# Antibody variants against a RelE/StbE family toxin

The target is a bacterial RelE/StbE family addiction module toxin.

Target sequence: MRKVIYSKLAAKFLKKQDKKTQLRIIQAISQIPKGDIKILHGQEPYKRLRVGNYRVIYTVDELIIHIVKIGNRGDVYKQ

Starting Fv, numbered sequentially along each chain: VH: QVQLVQSGAEVKKPGASVKVSCKAFGYNSIPNYIHWVRQAPGQGLEWVGWIIMASPDTNYAQKFQGRVTMTRDTSISTAYMELSRLRSDDTAVYYCARNRWGTRYLDIWGQGTMVTVSS VL: DIQMTQSPSSVSASVGDRVTIACRASESISNKLNWYQQRPGKAPQLLIYAASSLHSGVPSRFSGSGSGTDFTLTINSLQPEDFATYYCQQYNLRSNTFGGGTKLEIK

Co-folded model of the target and the binder:
Amino acid sequence: MRKVIYSKLAAKFLKKQDKKTQLRIIQAISQIPKGDIKILHGQEPYKRLRVGNYRVIYTVDELIIHIVKIGNRGDVYKQ
Amino acid sequence: QVQLVQSGAEVKKPGASVKVSCKAFGYNSIPNYIHWVRQAPGQGLEWVGWIIMASPDTNYAQKFQGRVTMTRDTSISTAYMELSRLRSDDTAVYYCARNRWGTRYLDIWGQGTMVTVSS
Amino acid sequence: DIQMTQSPSSVSASVGDRVTIACRASESISNKLNWYQQRPGKAPQLLIYAASSLHSGVPSRFSGSGSGTDFTLTINSLQPEDFATYYCQQYNLRSNTFGGGTKLEIK
Repeated sequence: MRKVIYSKLAAKFLKKQDKKTQLRIIQAISQIPKGDIKILHGQEPYKRLRVGNYRVIYTVDELIIHIVKIGNRGDVYKQ
Repeated sequence: QVQLVQSGAEVKKPGASVKVSCKAFGYNSIPNYIHWVRQAPGQGLEWVGWIIMASPDTNYAQKFQGRVTMTRDTSISTAYMELSRLRSDDTAVYYCARNRWGTRYLDIWGQGTMVTVSS
Repeated sequence: DIQMTQSPSSVSASVGDRVTIACRASESISNKLNWYQQRPGKAPQLLIYAASSLHSGVPSRFSGSGSGTDFTLTINSLQPEDFATYYCQQYNLRSNTFGGGTKLEIK
């Protein structure tokens, strides 16, 4: 089972959310590669997981799921 | 393009600690692994551990648990290995080596840092 | 921990010879094995990854084979620059272990 690691930016965003939202996003991440997932064209190897109005930008290797960025839809794609 | 440059040789007394640095050129935001591998004079390669540069997860060989600490400073693309409670059998060349995200092989190696532990 | 046993510990051979070096894992590691070359006074260099895949820039006289517990590095038509020590390295899951090394001496 892959270990999940969070970038500083992703962790900061997550900590700003209320506990219910944190748990919802964490649970959705724990189910990768299941969920509403799309490949980000032109930004390989990055993928996007949708969680309600939130978007999780991540990449994965054999050992690690790296959560690169979490944000609201629209905002997450700005860089 | 990626190059790893390590800090210079160290001479230490038993019981001291040593901190070796490994500066990466060409680093990016993808979480590369930096491994540390040592080699005692005339001996083989021994894996010490790895650290992920982007979000510091570490994994140490059991032999070094409790004596080694790997850290990094992403603002200067530098990984560190600190080994405490040194003894004479810690005398070795210490290498840093990179495995790029998505691979499991060590494709870029630093030049090595000689650490000598003698009284 | 997964133990890696290399054999032989040293070998002497002539230019043009075919040399084989073996590596055995204490448990199955699938194809999760790399081979490295270390010339005297130099850092190791990657030769083979994933048991049999040749790293970019490595001469085709090097080849790797095996799966599970038994692995082989083969050097066809040995050259003078192949004088070095060779290491296998397993990477099953989060574990990493080097073999003890095989020193290749040119007659």

Every structure and outcome here is computed, and none is measured.

## The heavy-chain loops and the light-chain rim

Round 1 tries heavy Pro31→Ala/Tyr33→Phe, which scores far below the starting design, our first template. In the template, heavy Pro31 rests against target His66, while heavy Tyr33 hydrogen-bonds to target Asp61 and packs against it and Leu63. The variant has no reliable predicted pose. Phe lacks the hydroxyl for that hydrogen bond, a plausible cost, though losing the rigid proline may also matter.

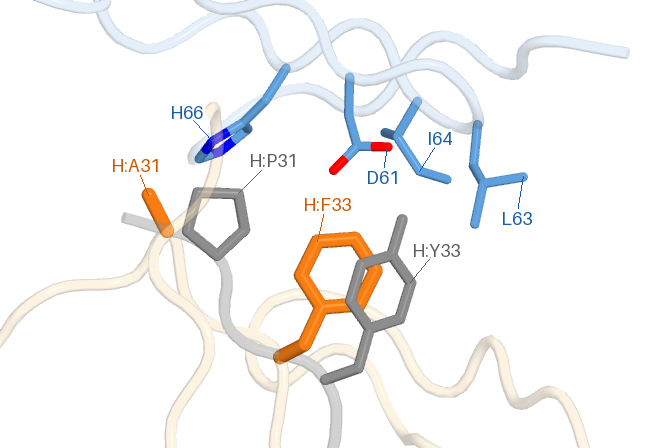
Heavy Pro31→Ala/Tyr33→Phe, with old side chains gray, new ones orange, and target Asp61, Leu63, Ile64 and His66 blue. Only one of the repeated predictions is pictured each time, with dashes for its possible hydrogen bonds; the description keeps to bonds found in a majority of the models.

In round 2, heavy Ser55→Asp/Thr103→Phe scores above the template and replaces it. Heavy position 55 trades a contact with target Ile5 for a salt bridge to target Lys3. Heavy Phe103 reaches target Glu44 and Pro45, where Thr had no consistent partner. The pose shifts too, bringing heavy Trp50 onto target Leu63 and drawing heavy Trp101 off target Val60 and Asp61. An acid beside a lysine and a ring against a proline both make chemical sense, so either swap could be responsible.

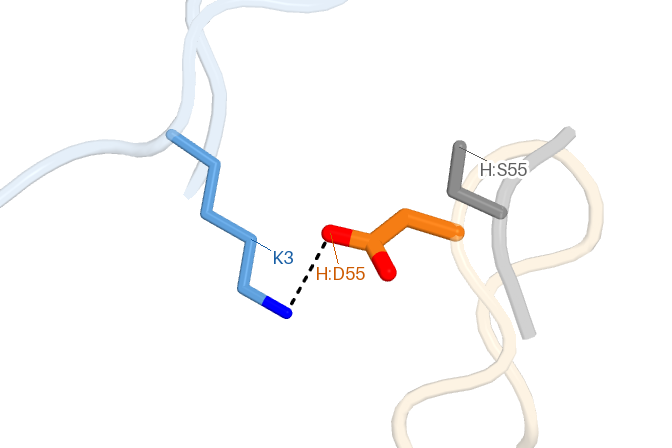
Heavy Ser55→Asp beside target Lys3, with the old binder laid onto the new pose.

Round 3, light Lys32→Val/Tyr91→Asn, scores far below the new template. Light Lys32 had lain against target Glu62, with light Tyr91 just grazing the same residue, and the variant cannot be placed with confidence. Removing a positive charge beside that glutamate is one likely cause.

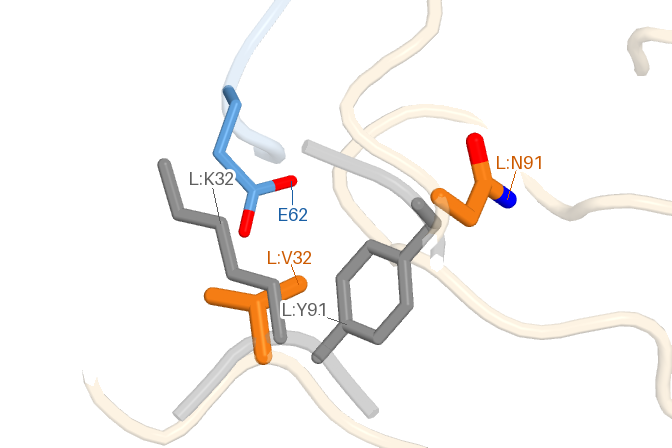
Light Lys32→Val/Tyr91→Asn near target Glu62, with the variant laid onto the template's pose.

Round 4 combines heavy Phe103→Val with light Tyr91→Val/Leu93→Ile and scores above the template, so all three swaps carry forward. Light Ile93 packs against target Glu62 and Leu63, which Leu only brushed. Heavy Val103 keeps target Pro45 but gives up Glu44, and light Val91 makes no lasting contact. Heavy Tyr33 and light Lys32 also lose some packing. The closer fit of the branched isoleucine is the visible gain, although it is not tested alone.

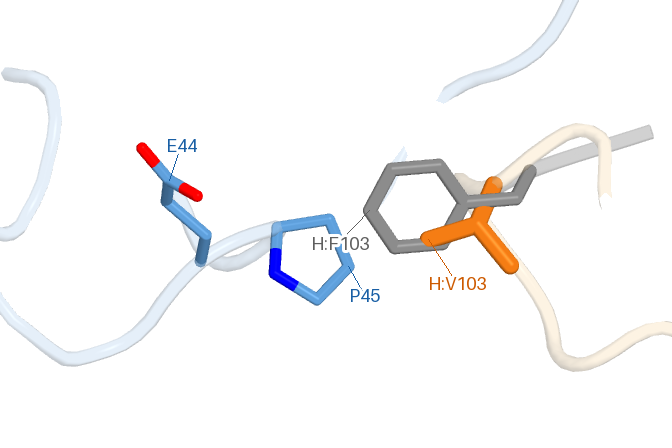
Heavy Phe103→Val next to target Glu44 and Pro45.

## Around target Pro45, Asp61 and Leu63

With heavy Arg100→Glu and light Arg94→Phe, round 5 scores far below the template. Heavy Arg100 had only skimmed target Pro45, while light Arg94 lay against target Leu63. No dependable pose emerges for the variant. The swaps remove two positive charges and add a negative one, which may suit the target's acidic loops poorly.

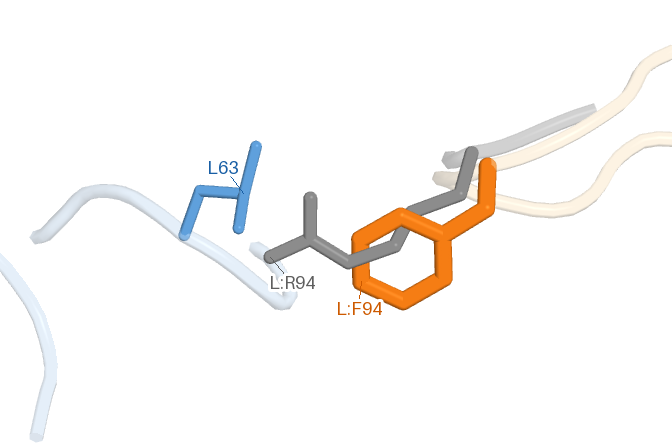
Light Arg94→Phe by target Leu63, with the variant superimposed on the template's pose.

Round 6 makes heavy Tyr33→Met/Gly102→Glu plus light Arg94→Gln, and the result scores far below the template. Its placement is uncertain, so only the old contacts offer clues. Met cannot reproduce the hydrogen bond from heavy Tyr33 to target Asp61, and light Arg94 had been covering target Leu63. Heavy Gly102 sits just within reach of target Pro45 and Thr59 through Asp61, where a glutamate could bring both crowding and repulsion.

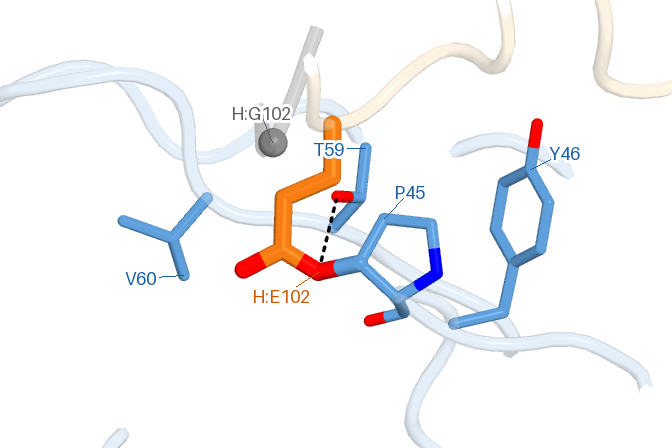
Heavy Gly102→Glu among target Pro45, Tyr46, Thr59 and Val60.

## CDR-H2 and target Lys3

Heavy Asp55→Ser/Asp57→Tyr, in round 7, scores far below the template. The salt bridge from heavy Asp55 to target Lys3 disappears, leaving Ser with only glancing contacts. Heavy Tyr57 hydrogen-bonds to target Lys3 and packs against it and Ile5, whereas Asp57 had no steady partner in this template. The pose shifts, and heavy Trp50 leaves target Leu63. The new tyrosine contacts apparently do not make up for the lost charges and the rearrangement.

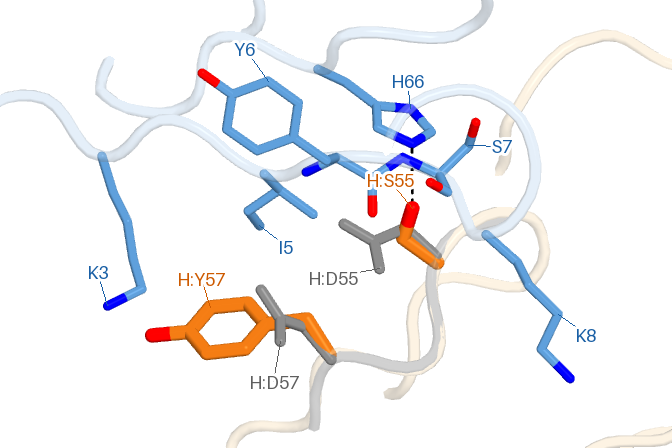
Heavy Asp55→Ser/Asp57→Tyr near target Lys3, Ile5, Tyr6 and His66, with the old binder laid onto the new pose.

Round 8 tests heavy Tyr33→Gly/Asp55→Arg and also scores far below the template. The variant yields no trustworthy pose. Gly deletes the side chain that bonded to target Asp61, and Arg puts a positive charge where an acid had paired with target Lys3. Either might be enough to unsettle the interface.

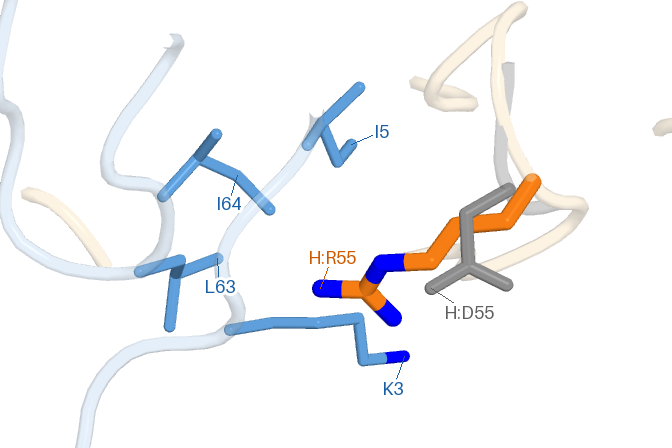
Heavy Asp55→Arg with target Lys3, Ile5, Leu63 and Ile64, the variant overlaid on the template's pose.

In round 9, heavy Asp55→Ile/Asp57→Asn/Arg100→Leu scores far below the template. Both acids near target Lys3 become neutral, as does the heavy-chain arginine that grazed target Pro45, and the modelled complex is unreliable. Losing the salt bridge is a reasonable suspect, shared with rounds 7 and 8, though each of these rounds changes something else too.

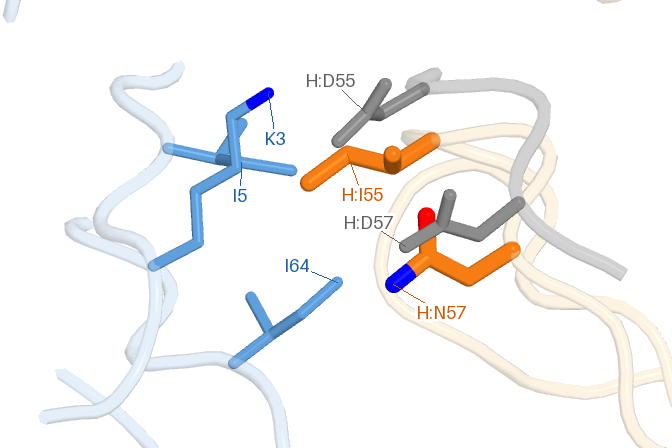
Heavy Asp55→Ile/Asp57→Asn near target Lys3, Ile5 and Ile64.

## CDR-L3, CDR-H3 and the target's strands

Round 10 brings light Ser53→Lys/Ile93→Leu, which scores far below the template. Light position 53 has no steady contact before or after. At light position 93, Leu keeps target Leu63 but touches Asp61 in place of Glu62, while heavy Pro31 and Tyr33 gain some packing. A preference for Ile would agree with round 4, but these modest contact changes do not explain so large a drop.

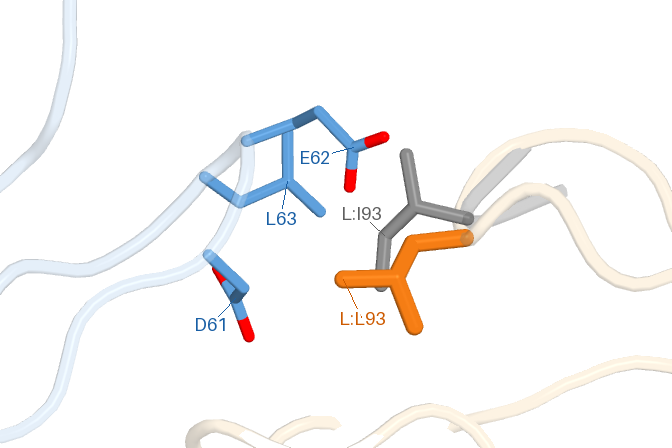
Light Ile93→Leu beside target Asp61, Glu62 and Leu63.

The round 11 pair, heavy Asn28→Thr/Val103→Leu, scores far below the template. Heavy Leu103 keeps target Pro45 and adds Tyr46, and heavy Thr28 faintly touches target Gln79, where Asn had no regular contact. These contacts belong to a different pose, however, so the loss may reflect the overall arrangement more than either side chain's local fit.

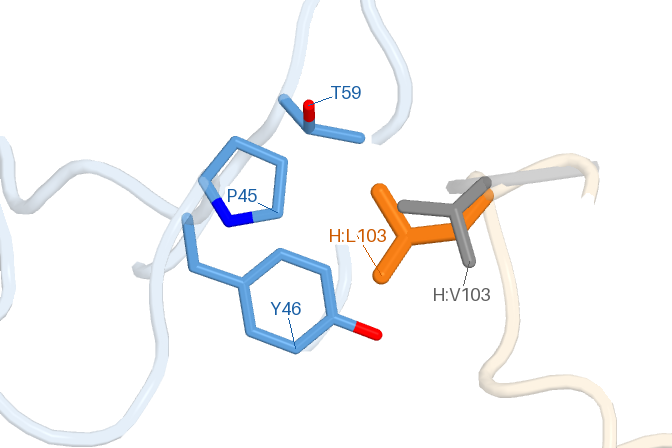
Heavy Val103→Leu near target Pro45, Tyr46 and Thr59, with the old binder superimposed on the new pose.

Round 12 tries heavy Trp101→Phe/Val103→Phe, scores above the template and takes its place. Heavy Phe101 covers target Ile5, Ile64 and His66 just as Trp did, and heavy Phe103 sits on target Pro45 as Val did. Heavy Pro31 also regains target His66. The contacts change little, but a smaller ring on the strands and a larger side chain on the proline may fit the surface better together.

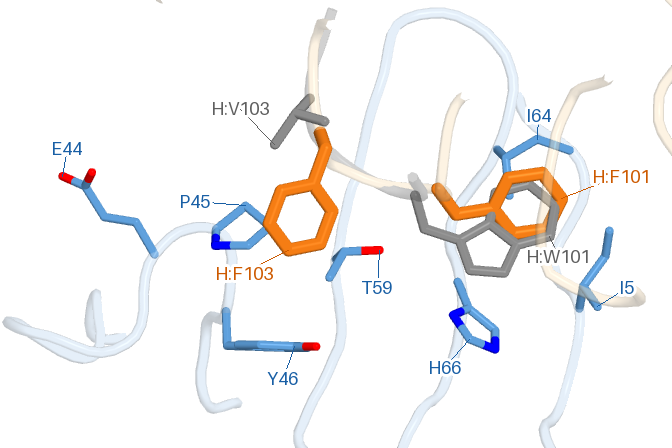
Heavy Trp101→Phe/Val103→Phe with target residues including Ile5, Pro45, Ile64 and His66.

For round 13 the swaps are heavy Trp50→Tyr/Ile52→Val, and the variant scores below the template. Heavy Tyr50 still meets target Leu63, but the shorter Val52 loses the contact that Ile made with target Ile64. A new backbone hydrogen bond from heavy Gly102 to target Asp61 seems insufficient to offset the thinner hydrophobic packing.

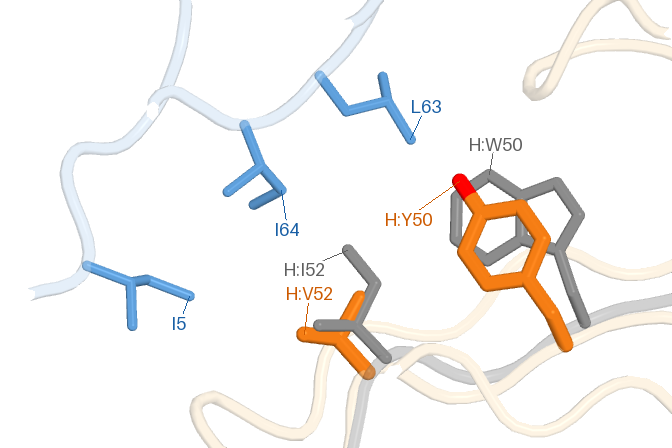
Heavy Trp50→Tyr/Ile52→Val facing target Ile5, Leu63 and Ile64.

Round 14, heavy Tyr33→Arg/Asp57→Ser/Gly102→Ala, scores far below the template. In this template heavy Asp57 forms a salt bridge with target Lys3, which Ser cannot do. The swaps also remove the tyrosine that bonds to target Asp61 and add a methyl group where glycine lay close to the target. Arg might look like a good partner for that aspartate, but there is no convincing pose to support the idea.

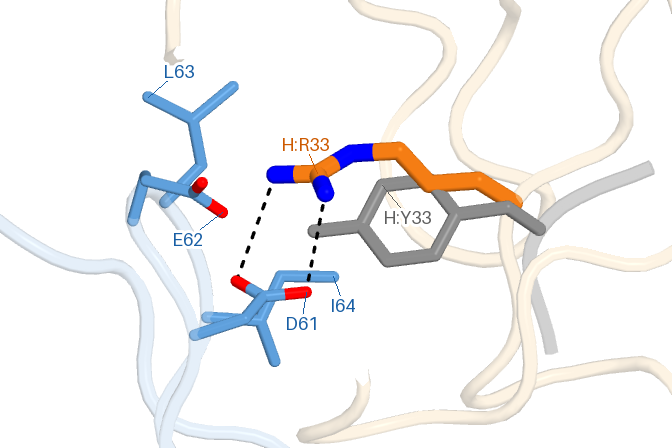
Heavy Tyr33→Arg near target Asp61, Glu62, Leu63 and Ile64.

Heavy Pro31→Leu/Phe101→Trp scores far below the template in round 15. Both original residues touched target His66, with heavy Phe101 also covering target Ile5 and Ile64, and the variant's pose is uncertain. Earlier templates accommodate Trp at heavy position 101, so suspicion falls more on losing the proline, which may hold CDR-H1 in shape.

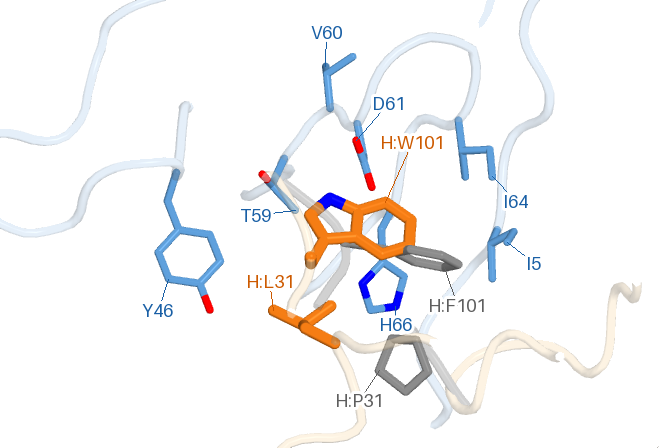
Heavy Pro31→Leu/Phe101→Trp with target residues including Ile5, Thr59, Ile64 and His66.

## What the target wants from a binder

The best design overall comes from round 12. It scores far above the start and has a confidently predicted interface, carrying heavy Ser55→Asp/Trp101→Phe/Thr103→Phe and light Tyr91→Val/Leu93→Ile.

Its sequence: VH: QVQLVQSGAEVKKPGASVKVSCKAFGYNSIPNYIHWVRQAPGQGLEWVGWIIMADPDTNYAQKFQGRVTMTRDTSISTAYMELSRLRSDDTAVYYCARNRFGFRYLDIWGQGTMVTVSS VL: DIQMTQSPSSVSASVGDRVTIACRASESISNKLNWYQQRPGKAPQLLIYAASSLHSGVPSRFSGSGSGTDFTLTINSLQPEDFATYYCQQVNIRSNTFGGGTKLEIK

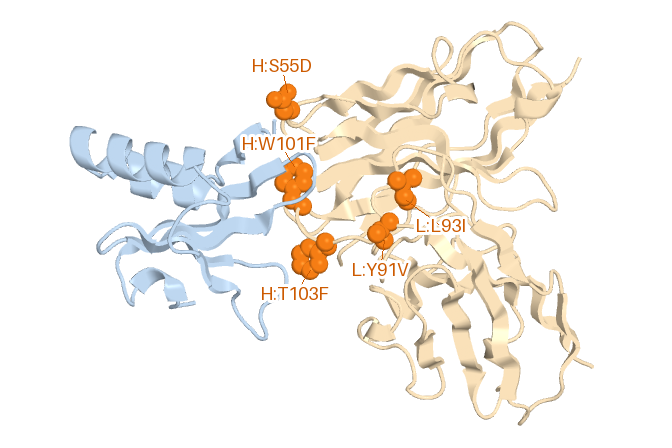
The whole final complex, with the target pale blue, the binder pale orange and side chains that differ from the start as orange spheres.

The predictions favor a hydrophobic center flanked by complementary charges, though every swap is tested in company, so individual roles are inferred. On the target's strands, heavy Phe101 covers Ile5, Ile64 and His66, supported by heavy Pro31, Ile52 and Ala54. On its loops, Leu63 takes the large ring of heavy Trp50, and Pro45 takes heavy Phe103. Around them, the acids at heavy 55 and 57 pair with target Lys3, heavy Tyr33 hydrogen-bonds to target Asp61, and heavy Arg104 pairs with target Glu62. Ile appears preferable to Leu at light 93.

The predictions disfavor variants that strip the acids from CDR-H2, replace heavy Pro31 or Tyr33, enlarge heavy Gly102, or shrink heavy Trp50 and Ile52 together. The same goes for those that lose the positive charge of heavy Arg100, light Lys32 or light Arg94.